# Reading the interface of a minibinder and a ParE-like toxin

The starting design is a 90-residue minibinder that lies across two sides of its target, a ParE-like toxin domain protein of a type II toxin-antitoxin system from Candidatus Gottesmanbacteria. Every structure and binding effect described here is predicted by computation, not measured.

Target sequence: MYSIQFTNASLRIFKKLPKDVQDQIKKRVVILKDNPLSGEQLKGVFHKFRSLHLSLNGVSYRVIYQVLPKVNTVIIFLADKRENIYKRLETQIS

Starting design: SAKDFAPYGVSLDELLANPNAEAKPSEDPALVKEMFLEPLKLLLSMRKAGRISSKRMRDRIREMIEAAPGLTPKEIYELAEQAKADVAAQ

Structure prediction before any mutation:
Amino acid sequence: MYSIQFTNASLRIFKKLPKDVQDQIKKRVVILKDNPLSGEQLKGVFHKFRSLHLSLNGVSYRVIYQVLPKVNTVIIFLADKRENIYKRLETQIS
Amino acid sequence: SAKDFAPYGVSLDELLANPNAEAKPSEDPALVKEMFLEPLKLLLSMRKAGRISSKRMRDRIREMIEAAPGLTPKEIYELAEQAKADVAAQ
Repeated sequence: MYSIQFTNASLRIFKKLPKDVQDQIKKRVVILKDNPLSGEQLKGVFHKFRSLHLSLNGVSYRVIYQVLPKVNTVIIFLADKRENIYKRLETQIS
Repeated sequence: SAKDFAPYGVSLDELLANPNAEAKPSEDPALVKEMFLEPLKLLLSMRKAGRISSKRMRDRIREMIEAAPGLTPKEIYELAEQAKADVAAQ
């Protein structure tokens, strides 16, 4: 089983989401403990990242993460509304 | 901020036990190294692709080094060389 870690940046943004969204995201990322490759692989320079997709109350969310097999860890880099992902991904990660 | 790139985090298990858990420096030296290495590889890949200027990349690397209190200068040099090698092999 993989350990799941939120970065400081991802935690800060995650905590601003509605509580019911936070609860649903926590449930979804638990799946990554046994199925770390289940998310859709990103393209281009971000090819080392994967995206989990979920919707709640008509709003689409994404969880951007990277699998680090050498340390048996999944790192959550961003969890936010779909419309915020690409802008924040560049500023949060690079 | 520099802390955004730092090996600071909180586990899902900690969040499930305490919703108010805060990010803290990782106690696992190997995880600290990987959390430095992977963003560095990303910056180098972005530079190679022309998506970031040399100045912007150097500024960001400096921020990452300042935020990585658990890494010695020797370890940082070794990780930088590893990142260069990994990106060249892509």

On one side, the binder's short strand pairs with the target's first strand, with V10 making backbone hydrogen bonds to target F6. From the binder's first helix, L12 nestles among target I4, K26, V29 and V30, and D13 forms a salt bridge with target K33.

On the other side, the binder's second helix crosses the target's sheet, placing L31 against T73, M35 against I75, E38 against Q66 and L42 against F46, F49 and I93. Binder R60, in the third helix, reaches the target's last residue, S94.

Each round alters the current lead, the best design up to that point.

## The target's tail and the binder's helices

Round 1 makes the change R60Y, and computed binding goes down sharply. The binder's arginine touches target S94 and hydrogen-bonds to its backbone, whereas tyrosine finds no lasting partner. Binder L43 and M46 also lose S94, although R56 picks up a hydrogen bond there. A flexible, positive side chain may suit the chain's end better than a stiff ring.

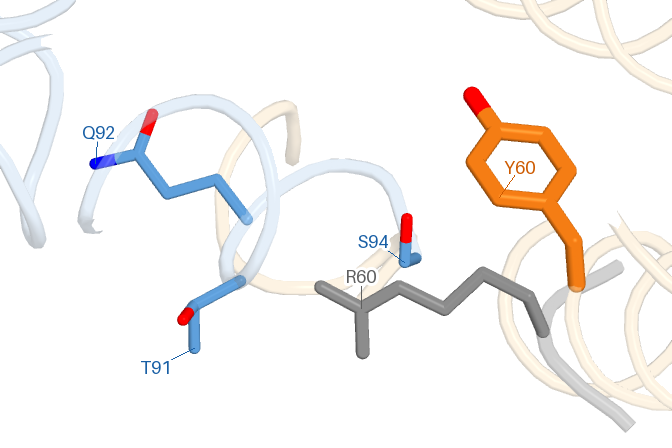
R60Y near target T91, Q92 and S94, with the old side chain gray, the new one orange and target residues blue. The close-ups each come from a single predicted structure, whose polar contacts are dashed; a bond that most other predictions lack is treated as absent in the text.

Round 2 combines A21V, A30Q and S45Y for a predicted loss. All three small residues originally only graze the target. Now V21, in a binder loop, makes a backbone hydrogen bond to target K15, while Q30 and Y45 in the second helix meet target V71 and H47. Binder M46 loses target E90, but the mostly added contacts do not explain the outcome.

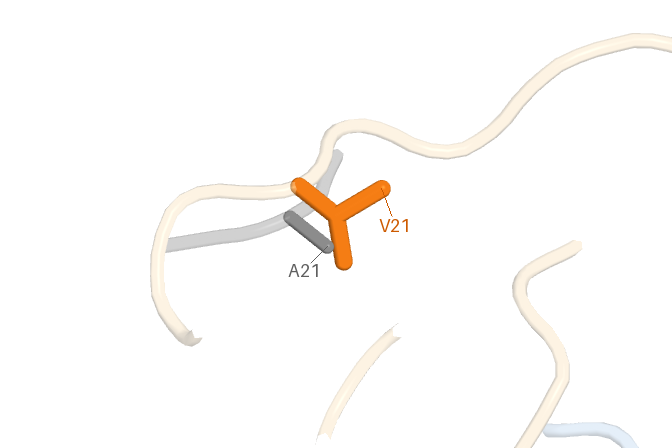
A21V, with no target residue close enough to be drawn.

In round 3, K3S, L15K and E38K are expected to hurt badly. No reliable bound arrangement emerges, so the new contacts are unknown. Previously, binder K3 brushed target N8, L15 lay against target F6 and L11, and E38 hydrogen-bonded to target Q66. Both new lysines bring positive charge toward a lysine-rich target, a plausible problem, though neither is tested alone.

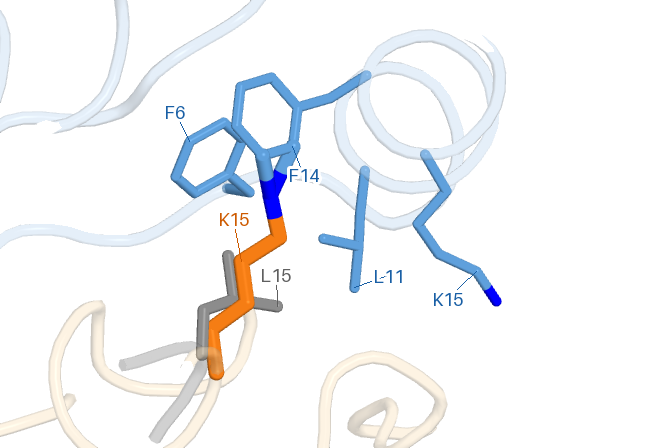
L15K beside target F6, L11, F14 and K15.

Round 4 tries L16F, and computed binding holds about steady. Leucine in the binder's first helix rests on target K26, and phenylalanine extends that contact to V30. The added nonpolar surface seems to offer little here.

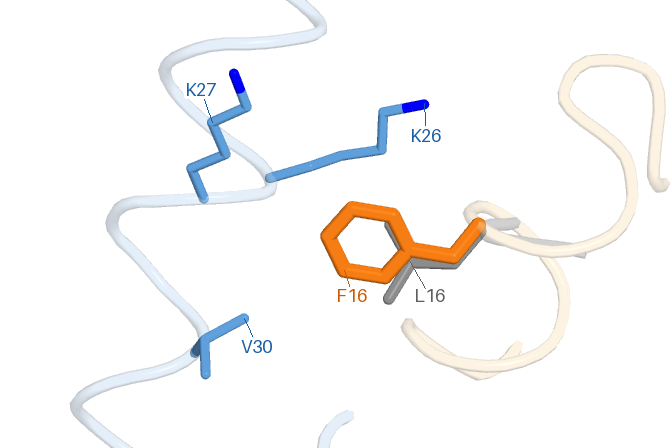
L16F with target K26, K27 and V30.

Round 5 brings E22K, L31I and R56I, and a large predicted loss. Binder loop position 22 skims target L11 either way. In the second helix, isoleucine 31 keeps target V71 but loses T73, and in the third, position 56 gives up its faint touch on target S94. Binder L43 and R60 also stop resting against S94, and the salt bridge from binder D4 to target R12 disappears. Blame cannot be assigned to one change.

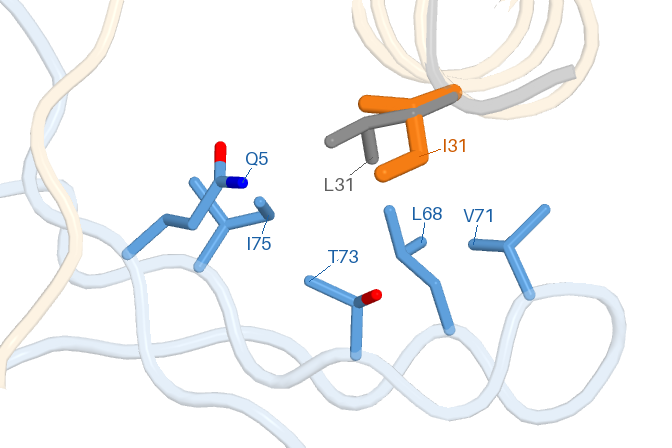
L31I among target Q5, L68, V71, T73 and I75.

## The second helix and the opening segment

Round 6 introduces P39Y, a predicted gain. The proline in the binder's second helix has no consistent target contact, while tyrosine lies against target I93 and hydrogen-bonds to its backbone. Nearby contacts shift too, with binder M46 reaching I93 and I52 reaching S94. The benefit could come from these contacts or from removing proline, which lacks the backbone NH that a helix normally uses. This design becomes the current lead.

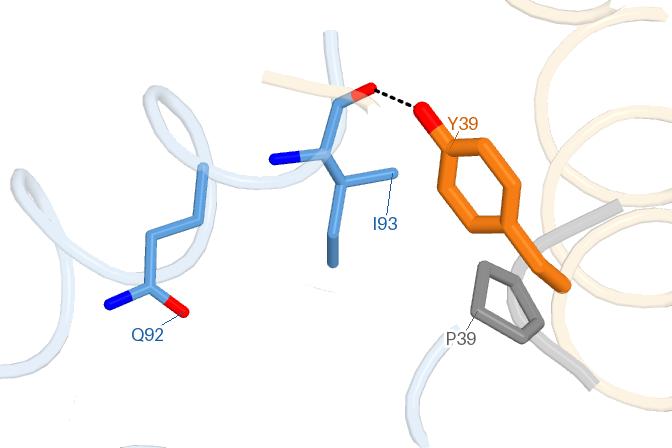
P39Y next to target Q92 and I93.

With L42P in round 7, computed binding goes down. Leucine touches target F46, F49 and I93, but proline retains only I93, and binder Y39 loses its hydrogen bond. Proline probably both underfills this hydrophobic patch and disturbs the second helix.

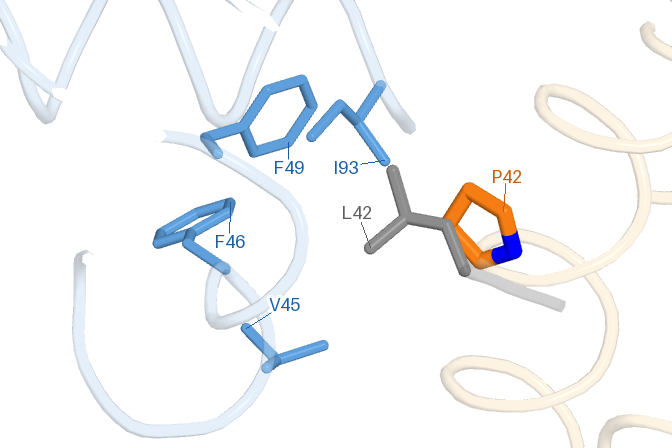
L42P facing target V45, F46, F49 and I93.

Round 8 pairs D4Y with V10T, leaving predicted binding essentially unchanged. Binder loop position 4 stays against target A9. In the strand, threonine keeps valine's backbone bonds to target F6 and its contact with L11, as might be expected from their similar branched shapes.

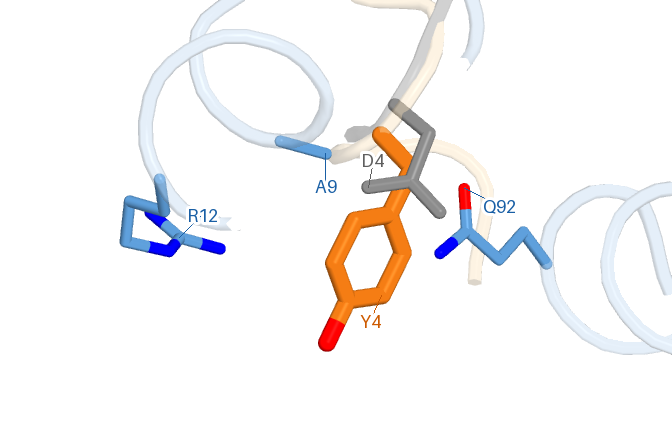
D4Y near target A9, R12 and Q92.

A2N and M35W, in round 9, are expected to make little difference. Binder position 2 has no regular partner before or after. Tryptophan keeps methionine's contact with target I75 and adds T7, suggesting that this part of the sheet has room for bulk without rewarding it.

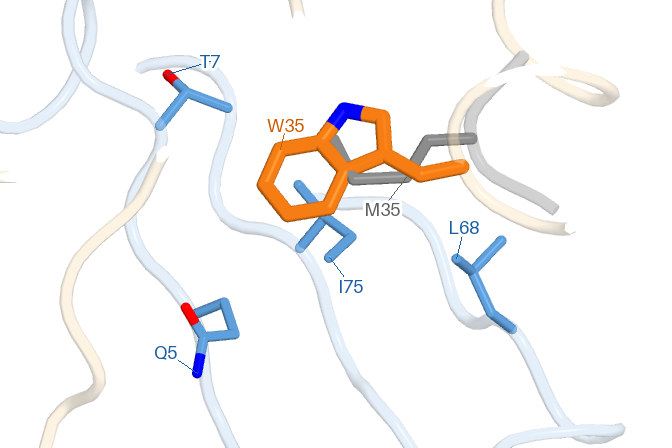
M35W over target Q5, T7, L68 and I75.

Round 10 makes M35Q and Y39E, and computed binding stays level. Glutamine still lies on target I75, but glutamate loses tyrosine's hydrogen bond and only grazes target I93. Binder R60 also loses its bond to S94. Unless the changes offset each other, neither bond is essential, which points toward proline removal as the benefit in round 6.

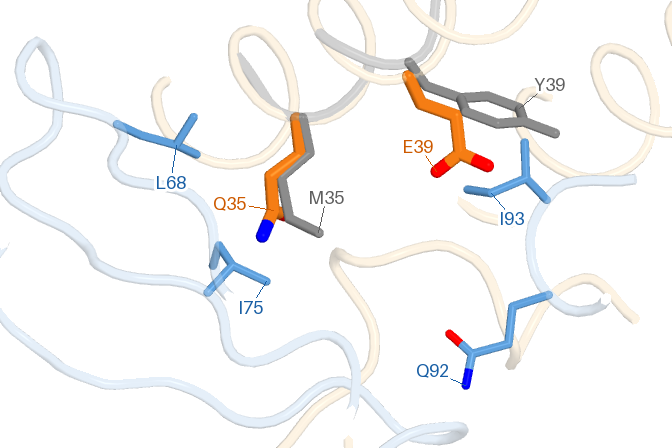
M35Q and Y39E with target L68, I75, Q92 and I93.

## Around the paired strands

Round 11 tests A23L, which is expected to hurt. Both side chains in this binder loop touch target N8, and binder M46 regains target E90, so the contacts give no clear reason. The loop may simply accommodate a small residue better.

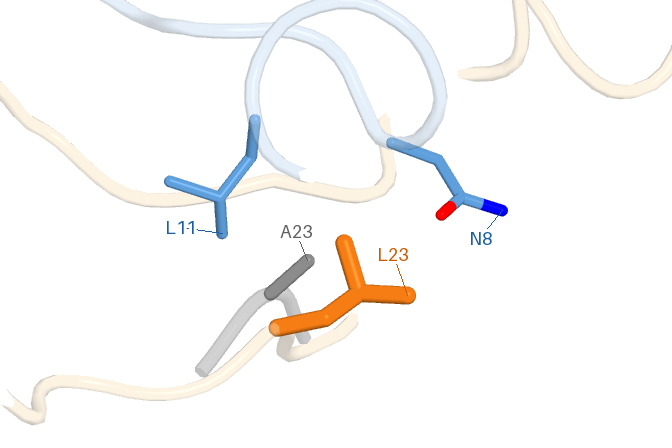
A23L beside target N8 and L11.

Computed binding falls in round 12, with V10S, P19H and M35F. Serine preserves the strand's contacts with target F6 and L11. Binder loop position 19 trades a light touch on target K15 for a hydrogen bond to K26, and phenylalanine 35 adds target F77 to I75. Binder E38, however, no longer rests against target Q66. Serine's weaker strand preference or a loop loosened without proline could contribute, but neither is isolated.

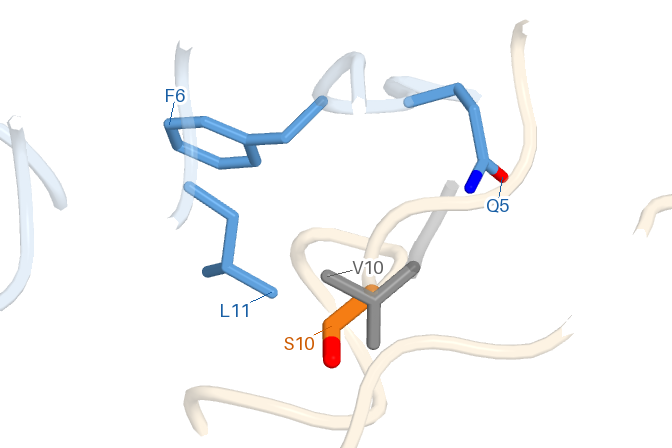
V10S with target Q5, F6 and L11.

Round 13 combines S11V, Y39M and Q90S with no appreciable predicted effect. Valine in the binder's strand firms up a slight contact with target Q5, and the binder's last residue loses its glancing touch on target H47. Methionine 39 meets target F77 instead of I93, again suggesting that this position need not be tyrosine.

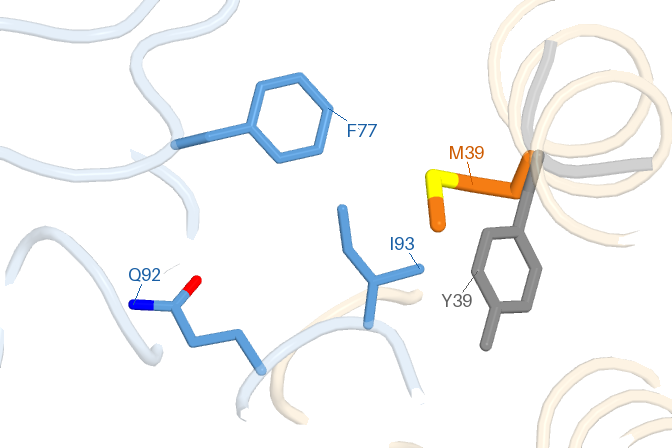
Y39M near target F77, Q92 and I93.

For A2T, L16Q and S45V in round 14, the prediction is neutral. Binder position 2 remains unengaged. Glutamine 16 only skims target K26 and V30, loosening leucine's hold on K26, while the new valine in the second helix settles against the target's V45, which serine merely brushed. Both sites appear tolerant, though a small gain and loss could cancel.

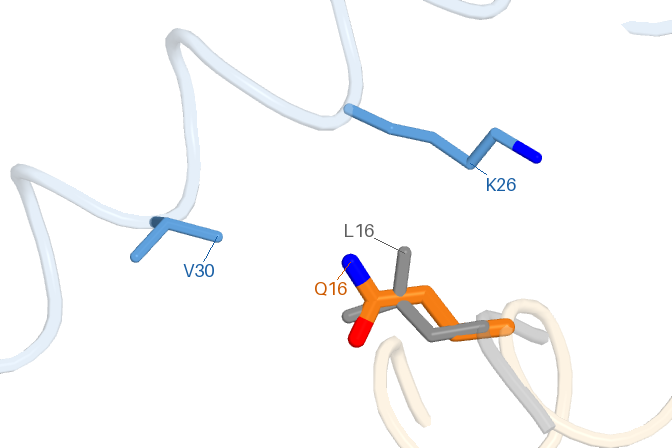
L16Q next to target K26 and V30.

Round 15 makes V10I, L31Q and L42F, giving a predicted loss. Isoleucine retains the contacts with target F6 and L11, and glutamine replaces leucine's nonpolar contact with target T73 by a hydrogen bond. Phenylalanine keeps target F46, F49 and I93 and adds S94, but binder M46 and I52 lose I93 and S94 respectively. The ring may displace its neighbors, although either other change could be responsible.

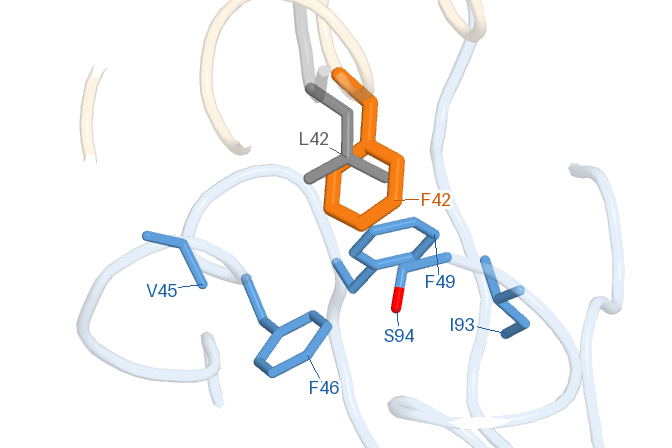
L42F among target V45, F46, F49, I93 and S94.

In round 16, S1Q and G9V send computed binding up. The binder's first residue goes from backbone hydrogen bonding with target Q92 to a slight touch. Glycine 9 only skirts the target's first strand, whereas valine lies against Q5 and F6. Alongside it, binder S11 gains a backbone hydrogen bond to Q5, and L12 reaches F6. Valine favors strand geometry, so firmer pairing is a reasonable inference, though the changes are not separated. Both pass into the current lead.

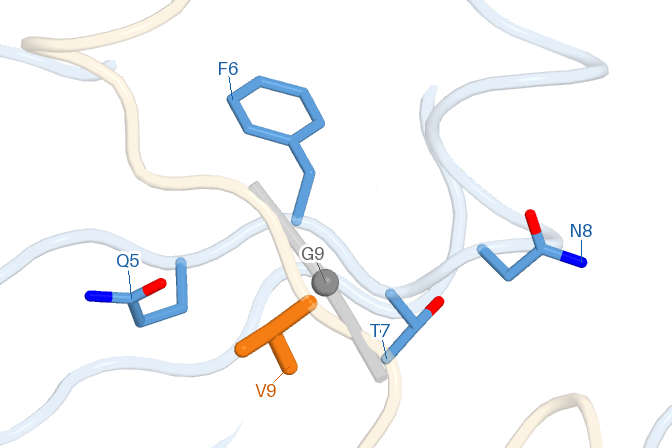
G9V along target Q5, F6, T7 and N8.

## The target's sheet and its flanks

Round 17 tries E34Q, and predicted binding hardly moves. Both side chains reach from the binder's second helix to target K70 and V71. Despite the neighboring lysine, the negative charge seems to contribute little.

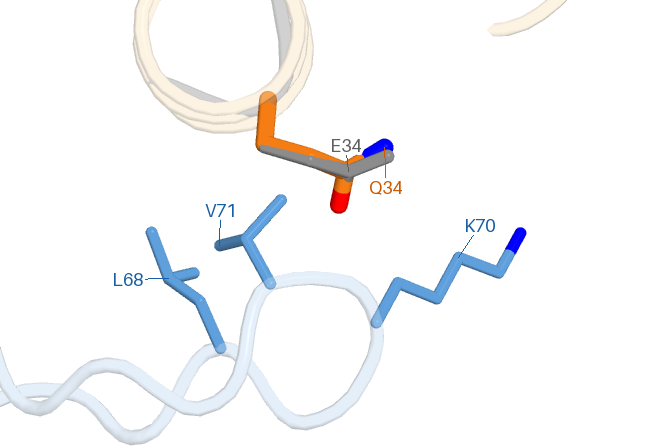
E34Q with target L68, K70 and V71.

L31Y and R51M are expected to hurt in round 18. Tyrosine widens leucine's contact with target T73 to include L68 and I75. In the binder's loop, methionine rests on target V45 but cannot make the salt bridge that arginine now forms with target E90. Losing that charge pair may outweigh the added surface, or the ring may fit poorly.

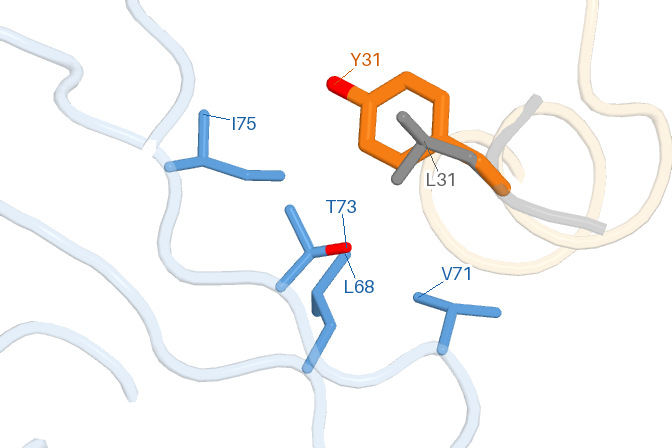
L31Y over target L68, V71, T73 and I75.

Round 19 brings V9I, L15Q and S45N, and a predicted gain. Isoleucine keeps valine's contacts with target Q5 and F6, and asparagine, like serine, only grazes target V45, now brushing H47 too. Glutamine 15 gives up target F6, keeps L11 and adds a hydrogen bond to K15. That bond may help, but no change is tested alone. Meanwhile, binder Y39 loses its hydrogen bond, L42 loses target I93, and D4 loses a salt bridge to target R12. All three changes are kept.

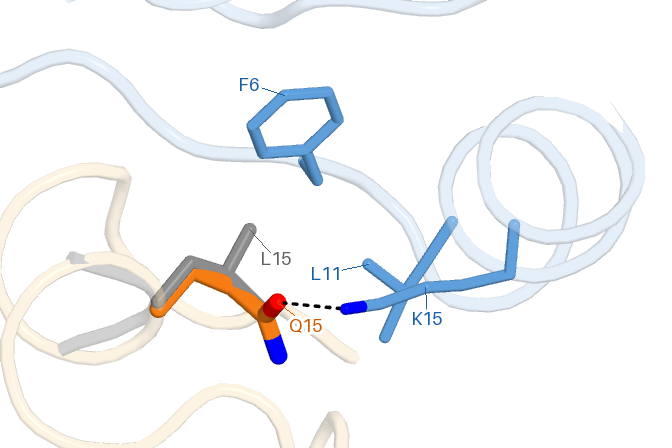
L15Q beside target F6, L11 and K15.

## The complete interface

The design from round 19 is the best overall. It carries S1Q, G9I, L15Q, P39Y and S45N, has a confidently modelled interface, and is predicted to bind far better than the starting design.

Final design: QAKDFAPYIVSLDEQLANPNAEAKPSEDPALVKEMFLEYLKLLLNMRKAGRISSKRMRDRIREMIEAAPGLTPKEIYELAEQAKADVAAQ

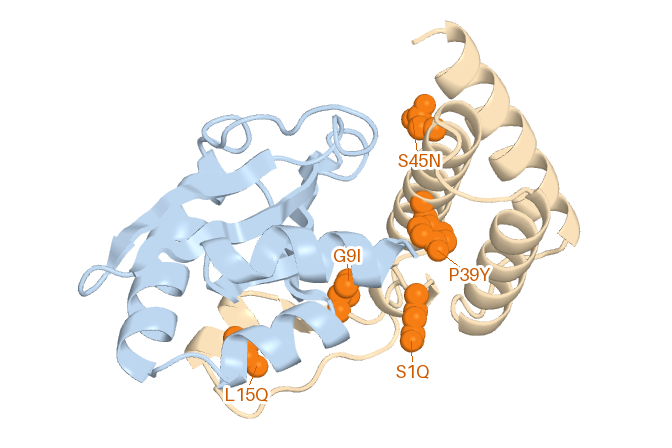
The whole final complex, with the target pale blue, the binder pale orange and side chains that differ from the start as orange spheres.

## What this target wants from a binder

The predictions favor a binder strand paired with the target's first strand, with branched hydrophobic residues at binder position 9, against target Q5 and F6, and position 10, against target L11. Valine or the similarly shaped threonine serves at 10. Binder L12 and D13 keep their hydrophobic site and salt bridge throughout the leads, though neither is varied. At binder position 15, the favored design has glutamine, able to reach both target L11 and K15.

Across the sheet, the predictions favor keeping leucine at binder positions 31 and 42, glutamate at 38 facing target Q66, and arginines at 51 and 60 near target E90 and S94. Binder F5 and M46 add nonpolar contacts around target I93. The support for L42 and R60 includes single changes, while that for L31, E38 and R51 comes only from combinations. Binder positions 16, 34 and 35 are permissive, and 39 appears to accept several replacements for proline.

The clearest things to avoid are proline at binder position 39 or 42, tyrosine at 60 and leucine in place of A23. New lysines at 15 and 38 are also suspect. Extra contacts alone are a poor guide, since larger side chains here often touch more of the target without improving predicted binding.